An aspartate on one of the target's strands marks this binding site, where arginines from a nanobody (VHH) converge on its negative charge. The target is a bacterial FecR protein domain-containing protein, possibly a single domain of it. All structures and binding effects described here are computed predictions, not experimental measurements.

Target sequence: MIGLTTTTTASAIDLRNEDSRGYTVQVTSTAMVKDVELNSMSMSIVVCVGQCSFYVPGVGKVSAEGSDVVRIKNGRIIRVPVPQVALP

Starting nanobody: QVQLQESGGGLVQPGGSLRLSCAASGSIFGILAMGWYRQDPGKGRELVALIRSSGRAYYAGSVKGRFTISRDNAKNTVYLEMSSLKPEDTAVYYCNALKAVNPFDNEHFWGQGTQVTVSS

Predicted complex (target, then binder):
Amino acid sequence: MIGLTTTTTASAIDLRNEDSRGYTVQVTSTAMVKDVELNSMSMSIVVCVGQCSFYVPGVGKVSAEGSDVVRIKNGRIIRVPVPQVALP
Amino acid sequence: QVQLQESGGGLVQPGGSLRLSCAASGSIFGILAMGWYRQDPGKGRELVALIRSSGRAYYAGSVKGRFTISRDNAKNTVYLEMSSLKPEDTAVYYCNALKAVNPFDNEHFWGQGTQVTVSS
């Protein structure tokens, strides 16, 4: 019963607005679609099962998962992967 | 619901230091992050610093290197050590908790605010 024991881990992704204006971020995944209102100079956290897509009309779109940070600054949206330490 | 109790604000001279505290109580299960926003009169609140339950912290550029956020998970309390204070840091500081309210949604919860004034 291999398929029943394999689940995608839920992620809590930082969503950060460093601009002095607000944005509505459309967050989509296979399980949900929702809007996150992100005020100027603010941060939220988005819970995703697996990967989520973050779309802001007129700004752009990125995908993120795990402990990624999604940052909006200077009218650009980017994903900042959090470095992972591969150890024994 | 969650209650946030702040302390530590006040009047200080430029170059001085203050330590803010915020204790969360009540419905604290599901808090993902805690931190501080600040607000000038007539403006919106802006993020100052925020710390995840894991210990990962974020600082606004204007305070990085001068402020340190820390968390005592056993007490559900966050601290903001503010040093090298400038007149521009004058504001009402609000404790913020970002708490999951169901599996896919979270909400901001706020304290009542504490005044920090940096003036000669």
């Amino acid at each position: 019963m291999i398929g029943l024991t394999t689940t995608t881990t839920a992620s809590a992704i930082d969503l950060r607005n460093e601009d002095s204006r607000g944005y509505t971020v459309q967050v989509t995944s296979t399980a949900m679609v929702k809007d996150v209102e992100l005020n100027s100079m603010s941060m939220s956290i988005v819970v995703c099962v697996g990967q989520c897509s973050f779309y802001v009309p007129g700004v752009g779109k990125v995908s993120a998962e795990g402990s990624d940070v999604v940052r909006i600054k200077n009218g650009r949206i980017i994903r900042v992967p959090v470095p992972q330490v591969a150890l024994p | 619901q969650v209650q946030l109790q702040e302390s530590g604000g006040g009047l200080v001279q430029p170059g001085g230091s203050l330590r803010l505290s915020c204790a969360a109580s009540g419905s604290i299960f599901g808090i993902l992050a805690m931190g501080w926003y600040r607000q000038d009169p007539g403006k919106g609140r802006e993020l100052v610093a925020l710390i995840r339950s894991s210990g990962r912290a974020y600082y606004a550029g204007s305070v990085k290197g001068r402020f340190t956020i820390s968390r005592d998970n056993a007490k559900n309390t966050v601290y903001l050590e503010m040093s090298s204070l400038k007149p521009e840091d004058t504001a009402v500081y609000y404790c913020n908790a970002l708490k999951a309210v169901n599996p896919f949604d979270n909400e901001h919860f706020w304290g009542q605010g504490t005044q920090v004034t940096v003036s000669s």

Numbering runs sequentially along each chain, not by an antibody scheme. The nanobody's CDR2 meets that aspartate, target Asp14, while its framework and CDR3 lie along the target's Met41 to Ile45 stretch. Each mutant is built on the current lead, initially the starting nanobody, and compared with it.

## Mutant 1: Y58W

Tyr58 in CDR2 rests against target Arg16. With Y58W, the predicted affinity is essentially unchanged, and the lead stays. Tryptophan keeps that contact and also reaches target Glu18. Either aromatic ring can lie against an arginine, so the extra surface may add little.

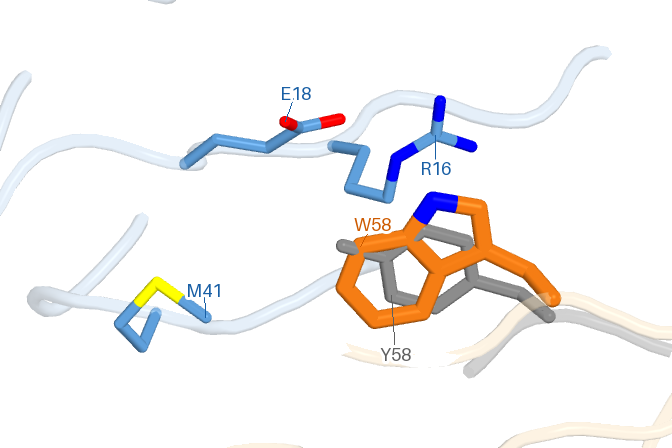
Y58W beside target Arg16, Glu18 and Met41, with the old side chain gray, the new one orange and target residues blue. Only one of the repeated predictions is pictured each time, with dashes for its possible hydrogen bonds; the discussion ignores those that don't recur across predictions.

## Mutant 2: R56Q and Y58K

Both changes fall in CDR2. Arg56 forms a salt bridge with target Asp14, hydrogen-bonds to the backbone of Ser67 and touches Val82, while Tyr58 lies against target Arg16. The pair is expected to reduce affinity sharply. No reliable binding pose emerges. Glutamine cannot supply the charge for the salt bridge, and lysine puts a positive charge near Arg16, so either could be responsible.

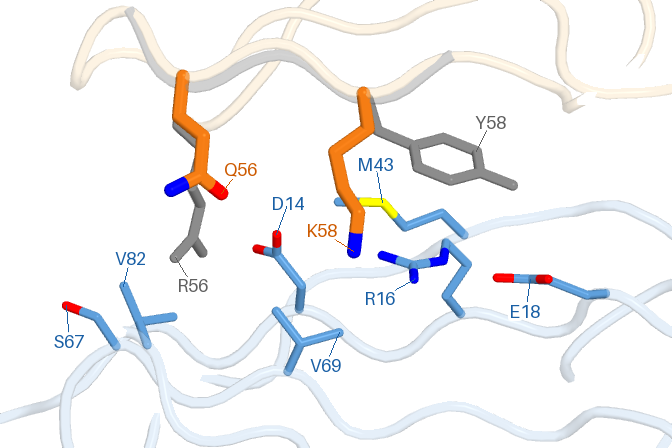
R56Q and Y58K overlaid on the lead's pose, near target Asp14, Arg16 and Ser67.

## Mutant 3: D105S and N106P

In CDR3, Asp105 pairs with target Lys34, and Asn106 hydrogen-bonds to the backbone of target Ile45. Changing both brings a large predicted loss, with no dependable pose. Serine gives up the charge, while proline cannot donate a hydrogen bond and restricts the loop. Their effects cannot be separated here.

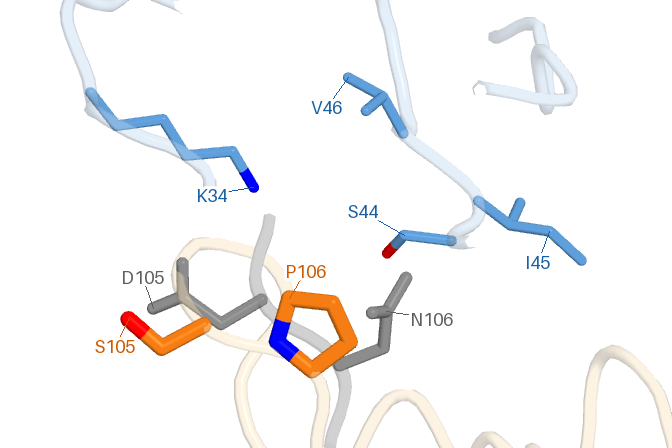
D105S and N106P overlaid on the lead's pose, with target Lys34 and Ser44 to Val46.

## Mutant 4: R52T

Arg52 in CDR2 makes a salt bridge with target Asp14, hydrogen-bonds to the backbone of Ala12 and leans on Ile45. R52T ranks far worse, and the model cannot place it with confidence. Short, neutral threonine probably lacks both the reach and the charge to do arginine's work.

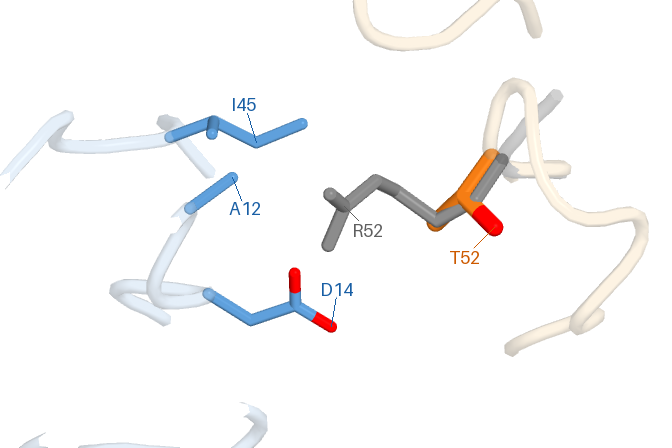
R52T overlaid on the lead's pose, facing target Ala12, Asp14 and Ile45.

## Mutant 5: N106S

Asn106, the CDR3 residue bonded to the backbone of target Ile45, becomes serine. The modelled interaction gets stronger, making this mutant the current lead. Serine keeps the same hydrogen bond, so the contacts alone do not explain the gain. A smaller polar group may fit more comfortably against the strand.

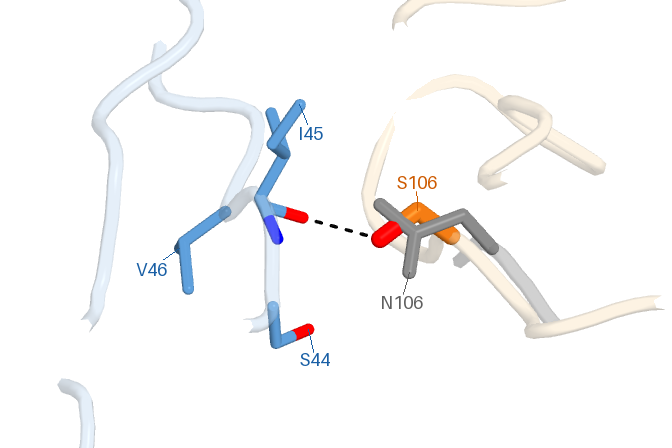
N106S next to target Ser44, Ile45 and Val46.

## Mutant 6: A57T and L98E

Ala57 in CDR2 has no consistent contact with the target, whereas Leu98 in CDR3 sits against target Ser44 and Ile45. The double mutant ranks about level with the lead and is not kept. Thr57 likewise makes no lasting contact, and Glu98 preserves leucine's contacts while adding a hydrogen bond to the Ile45 backbone. Elsewhere, nanobody Arg56 gains target Val82, but nanobody Leu47 and Phe104 lose target Ser42 and Ala31, respectively. These shifts may cancel out.

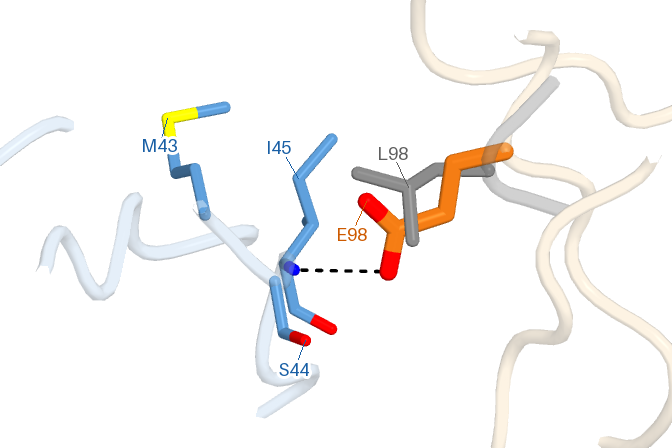
L98E alongside target Met43, Ser44 and Ile45.

## Mutant 7: A33V and P103L

Ala33 in CDR1 only grazes target Ile45, and Pro103 in CDR3 just brushes target Val47. The predicted effect of changing both is strongly negative. There is no trustworthy pose, and such faint contacts explain little. Valine might crowd the nanobody's own structure, or leucine might alter the shape of CDR3.

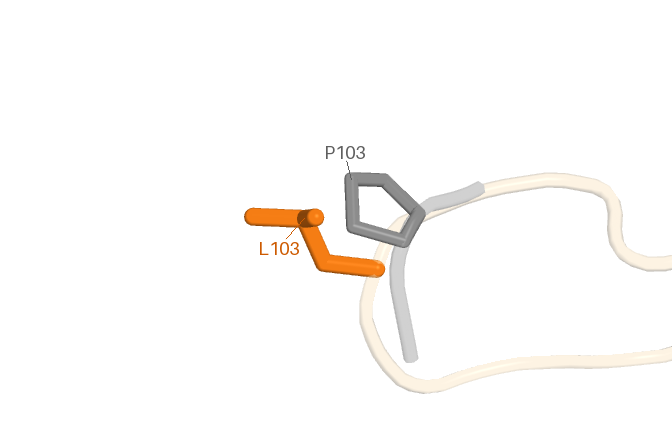
P103L overlaid on the lead's pose, with no target residue near enough to draw.

## Mutant 8: Y58W and F104P

Tyr58 lies against target Arg16. Phe104 in CDR3 touches target Ala31 and Met32, and its backbone hydrogen-bonds to Lys34. Together the changes are expected to enhance affinity, and both enter the current lead.

Trp58 now contacts target Arg16, Ser42 and Met43. Pro104 retains only Met32, its neighbor Pro103 settles onto target Val47, and nanobody Asp105 loses its salt bridge to target Lys34. Consecutive prolines may stiffen the loop in a useful shape. Y58W alone was neutral in the starting design, which hints at a role for F104P, but that change is never tested alone.

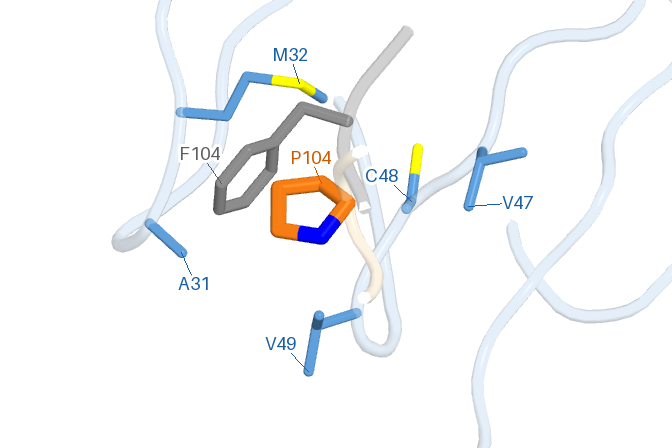
F104P among target Ala31, Met32 and Val47 to Val49.

## Mutant 9: L50I

Leu50 in CDR2 contacts target Ile45 in the current lead. L50I yields no clear predicted gain or loss and is set aside. Isoleucine touches target Met43 as well as Ile45, and this nonpolar patch seems to accept either isomer.

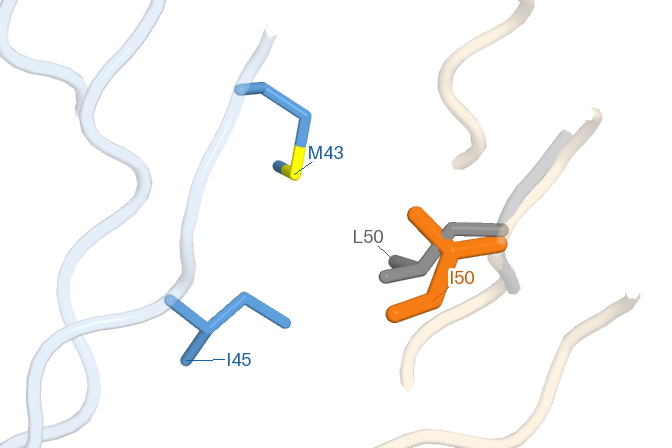
L50I against target Met43 and Ile45.

## Mutant 10: R52L and S106G

Arg52 engages target Ala12, Asp14 and Ile45, while Ser106 rests on target Val47 in this lead. The modelled interaction becomes much weaker, with no convincing pose. Leucine cannot make arginine's polar bonds, a likely cause given the R52T result. Glycine may contribute by removing a side chain and loosening CDR3.

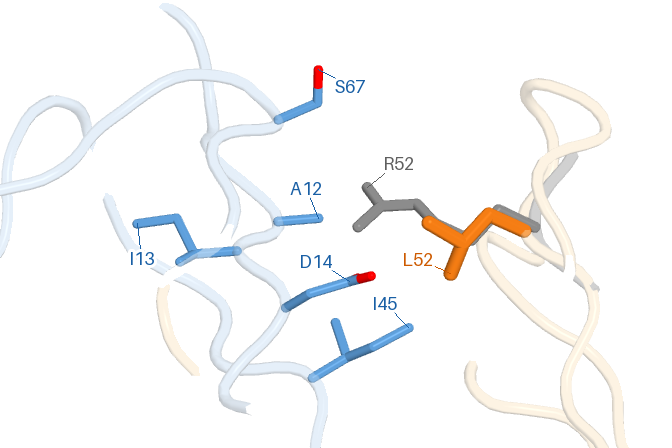
R52L overlaid on the lead's pose, near target Ala12, Asp14, Ile45 and Ser67.

## Mutant 11: S106L

Ser106, beside target Val47, is now replaced on its own. S106L is expected to reduce affinity greatly. Leucine still touches Val47, so the contacts offer no clear explanation. Since serine also outranks asparagine, this position may favor a small polar residue over a bulkier one.

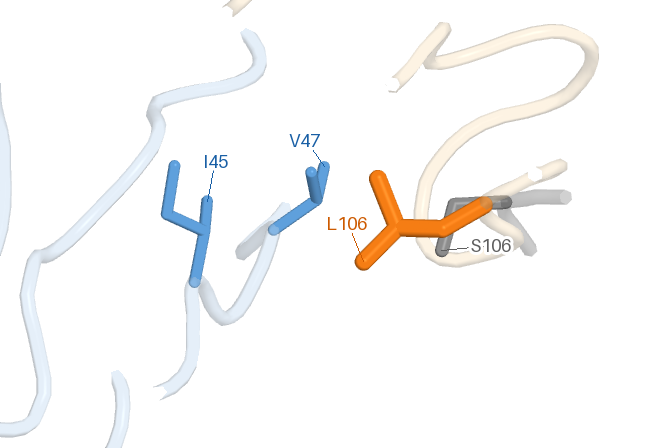
S106L beside target Ile45 and Val47.

## Mutant 12: L32M and P104D

Leu32 in CDR1 touches target Ala12, and Pro104 touches target Met32. This mutant ranks far below the lead, and its placement is uncertain. Aspartate removes proline's rigidity and sets a charge beside a nonpolar side chain, while methionine is more flexible than leucine. Either might unsettle the fit.

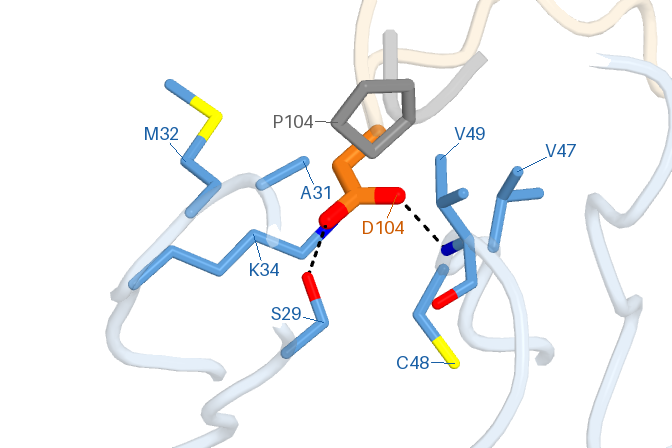
P104D with surrounding target residues, including Met32, Lys34 and Val47.

## Mutant 13: L98F and P103W

Within CDR3, Leu98 contacts target Ile45, and Pro103 contacts target Ala10 and Val47. Introducing aromatics at both gives a large predicted loss. The nanobody docks differently, with Phe98 on target Val80, Val82 and Pro83, and Trp103 on target Arg71, Lys73, Arg76 and Ile78. The original site may lack room for one or both rings, and new contacts elsewhere need not signal improvement.

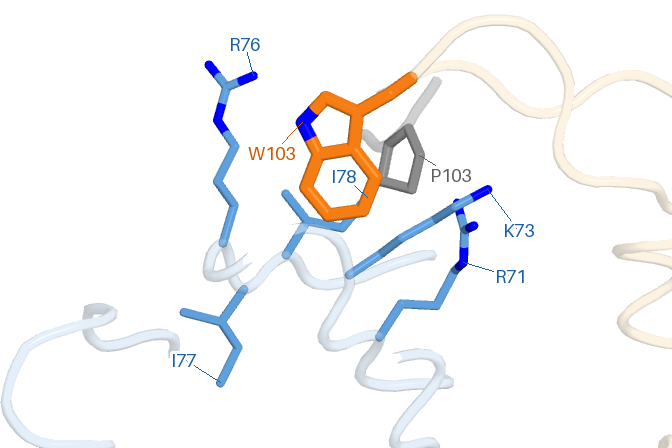
P103W with the lead overlaid on the mutant's pose, near target Arg71, Lys73, Arg76 and Ile78.

## Mutant 14: S54Y and L98I

Ser54 in CDR2 has no steady partner on the target, and Leu98 lies against target Ile45. The predicted effect is positive, and the current lead takes on both changes.

Tyr54 only skims target Ser67, while Ile98 contacts Ser44 and Ile45. Nanobody Asp105 regains its salt bridge with target Lys34, and nanobody His108 gains a hydrogen bond to target Ser44. Isoleucine's branching may seat CDR3 better, although a contribution from tyrosine cannot be excluded.

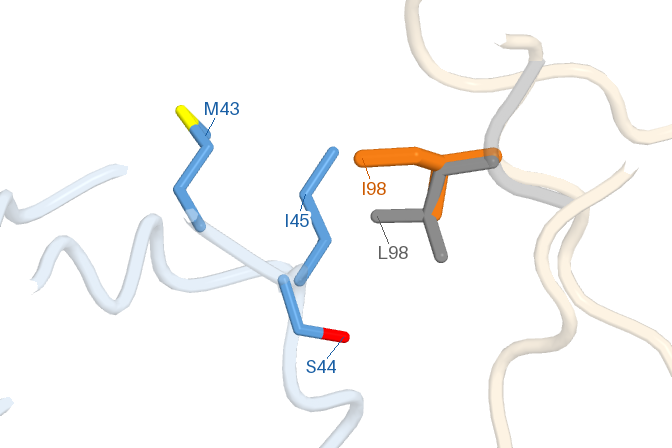
L98I with the previous lead overlaid on the mutant's pose, beside target Met43, Ser44 and Ile45.

## Mutant 15: R52T

R52T is tried on the updated lead, where Arg52 still engages target Ala12, Asp14 and Ile45. Predicted affinity falls steeply, and no reliable pose is found. The accumulated changes apparently cannot substitute for arginine's interactions.

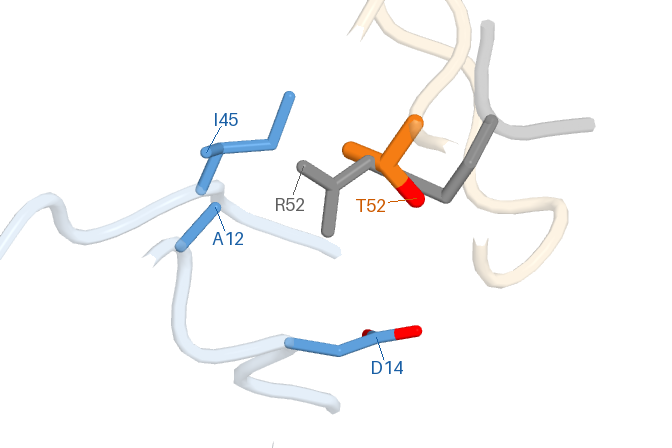
R52T overlaid on the updated lead's pose, with target Ala12, Asp14 and Ile45.

## Mutant 16: R52T and I98V

The same change at Arg52, the partner of target Asp14, is combined with shortening Ile98, which lies on target Ser44 and Ile45. The mutant ranks much worse and lacks a credible pose. R52T alone is enough for such a result, so little can be learned about valine.

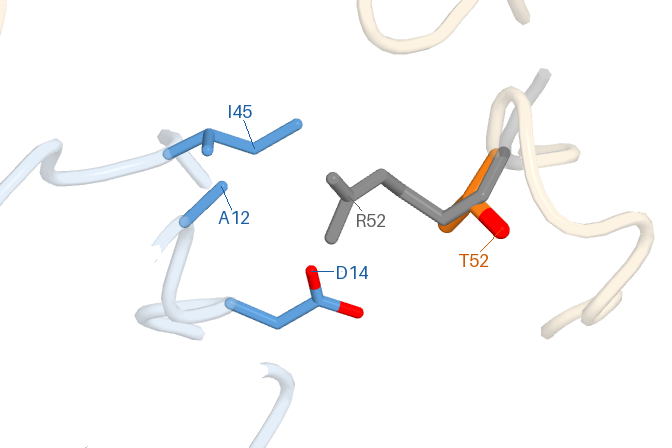
R52T from the double mutant overlaid on the lead's pose, near target Ala12, Asp14 and Ile45.

## Mutant 17: I98L and S106N

Both changes restore starting residues. Ile98 touches target Ser44 and Ile45, and Ser106 hydrogen-bonds to the Ile45 backbone. The modelled interaction gets weaker, so the lead stands.

Leu98 and Asn106 keep those contacts, and asparagine even adds a hydrogen bond to Ser44. However, nanobody His108 loses its own bond to Ser44, and nanobody Pro104 loses a backbone hydrogen bond with target Val47. The pair may shift how the whole loop sits, consistent with the earlier preference for serine.

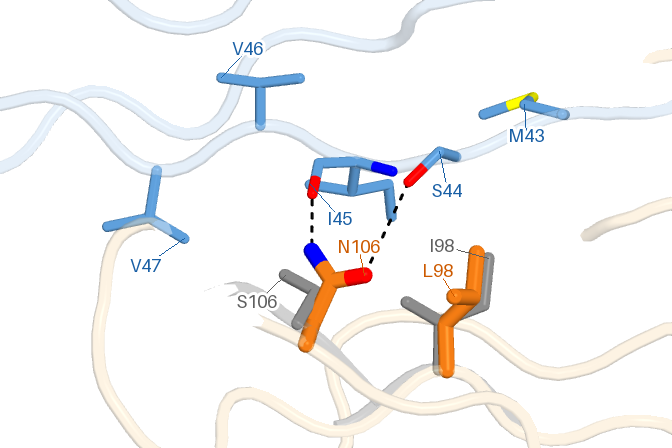
I98L and S106N along target Met43 to Val47.

## Mutant 18: P103E

Pro103 rests on target Val47. With P103E, affinity is expected to stay about the same, and the change is not adopted. Glutamate hydrogen-bonds to target Ser29 and the Val49 backbone, and touches Met32, Val47 and Cys48. Nanobody Pro104 also reaches target Val27, and nanobody Ser106 bonds to target Ser44. The costs of partly burying a charge and freeing the loop may offset these additions.

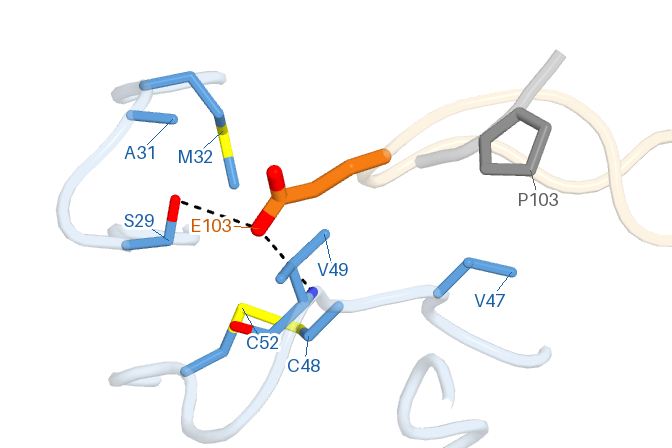
P103E among target Ser29, Met32, Val47, Cys48 and Val49.

## The final design

Mutant 14 is the best overall, carrying S54Y, Y58W, L98I, F104P and N106S. It ranks far better than the starting nanobody, and its interface is predicted with confidence.

Final sequence: QVQLQESGGGLVQPGGSLRLSCAASGSIFGILAMGWYRQDPGKGRELVALIRSYGRAWYAGSVKGRFTISRDNAKNTVYLEMSSLKPEDTAVYYCNAIKAVNPPDSEHFWGQGTQVTVSS

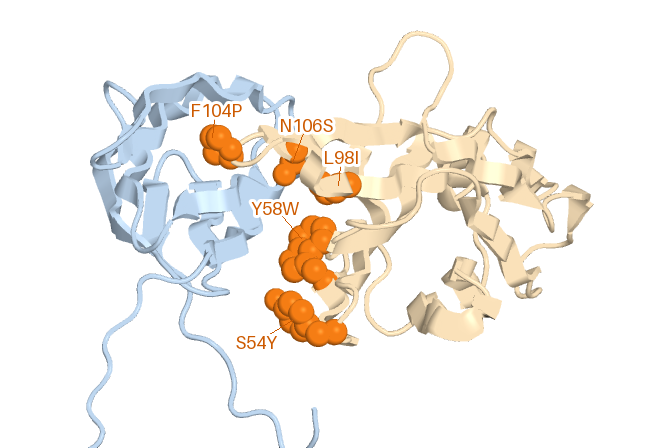
The final complex, with the target pale blue, the nanobody pale orange and side chains that differ from the start as orange spheres.

## What this target wants

The predictions favor long, positively charged side chains at target Asp14. Nanobody Arg52 has the clearest support, since every mutant lacking it ranks far worse. Arg56 shares this partner, though it is never changed alone. Nearby, either tyrosine or tryptophan at position 58 suits target Arg16.

Target Met43 to Ile45 takes medium-sized aliphatic residues: Leu32, leucine or isoleucine at 50, and Ile98 in the best design, although glutamate at 98 is tolerated alongside A57T. Framework residues Tyr37, Glu46 and Leu47 hold target Met41 to Met43 and remain untested.

In CDR3, the models favor a small polar Ser106 at the target's Ile45 backbone. The best design also places Pro104 against target Met32 and Val47, Asp105 opposite target Lys34 and His108 at target Ser44, while position 103 accepts proline or glutamate. The predictions argue against removing Arg52, putting leucine at 106 or pairing large aromatics at 98 and 103, and they do not reward added contacts for their own sake.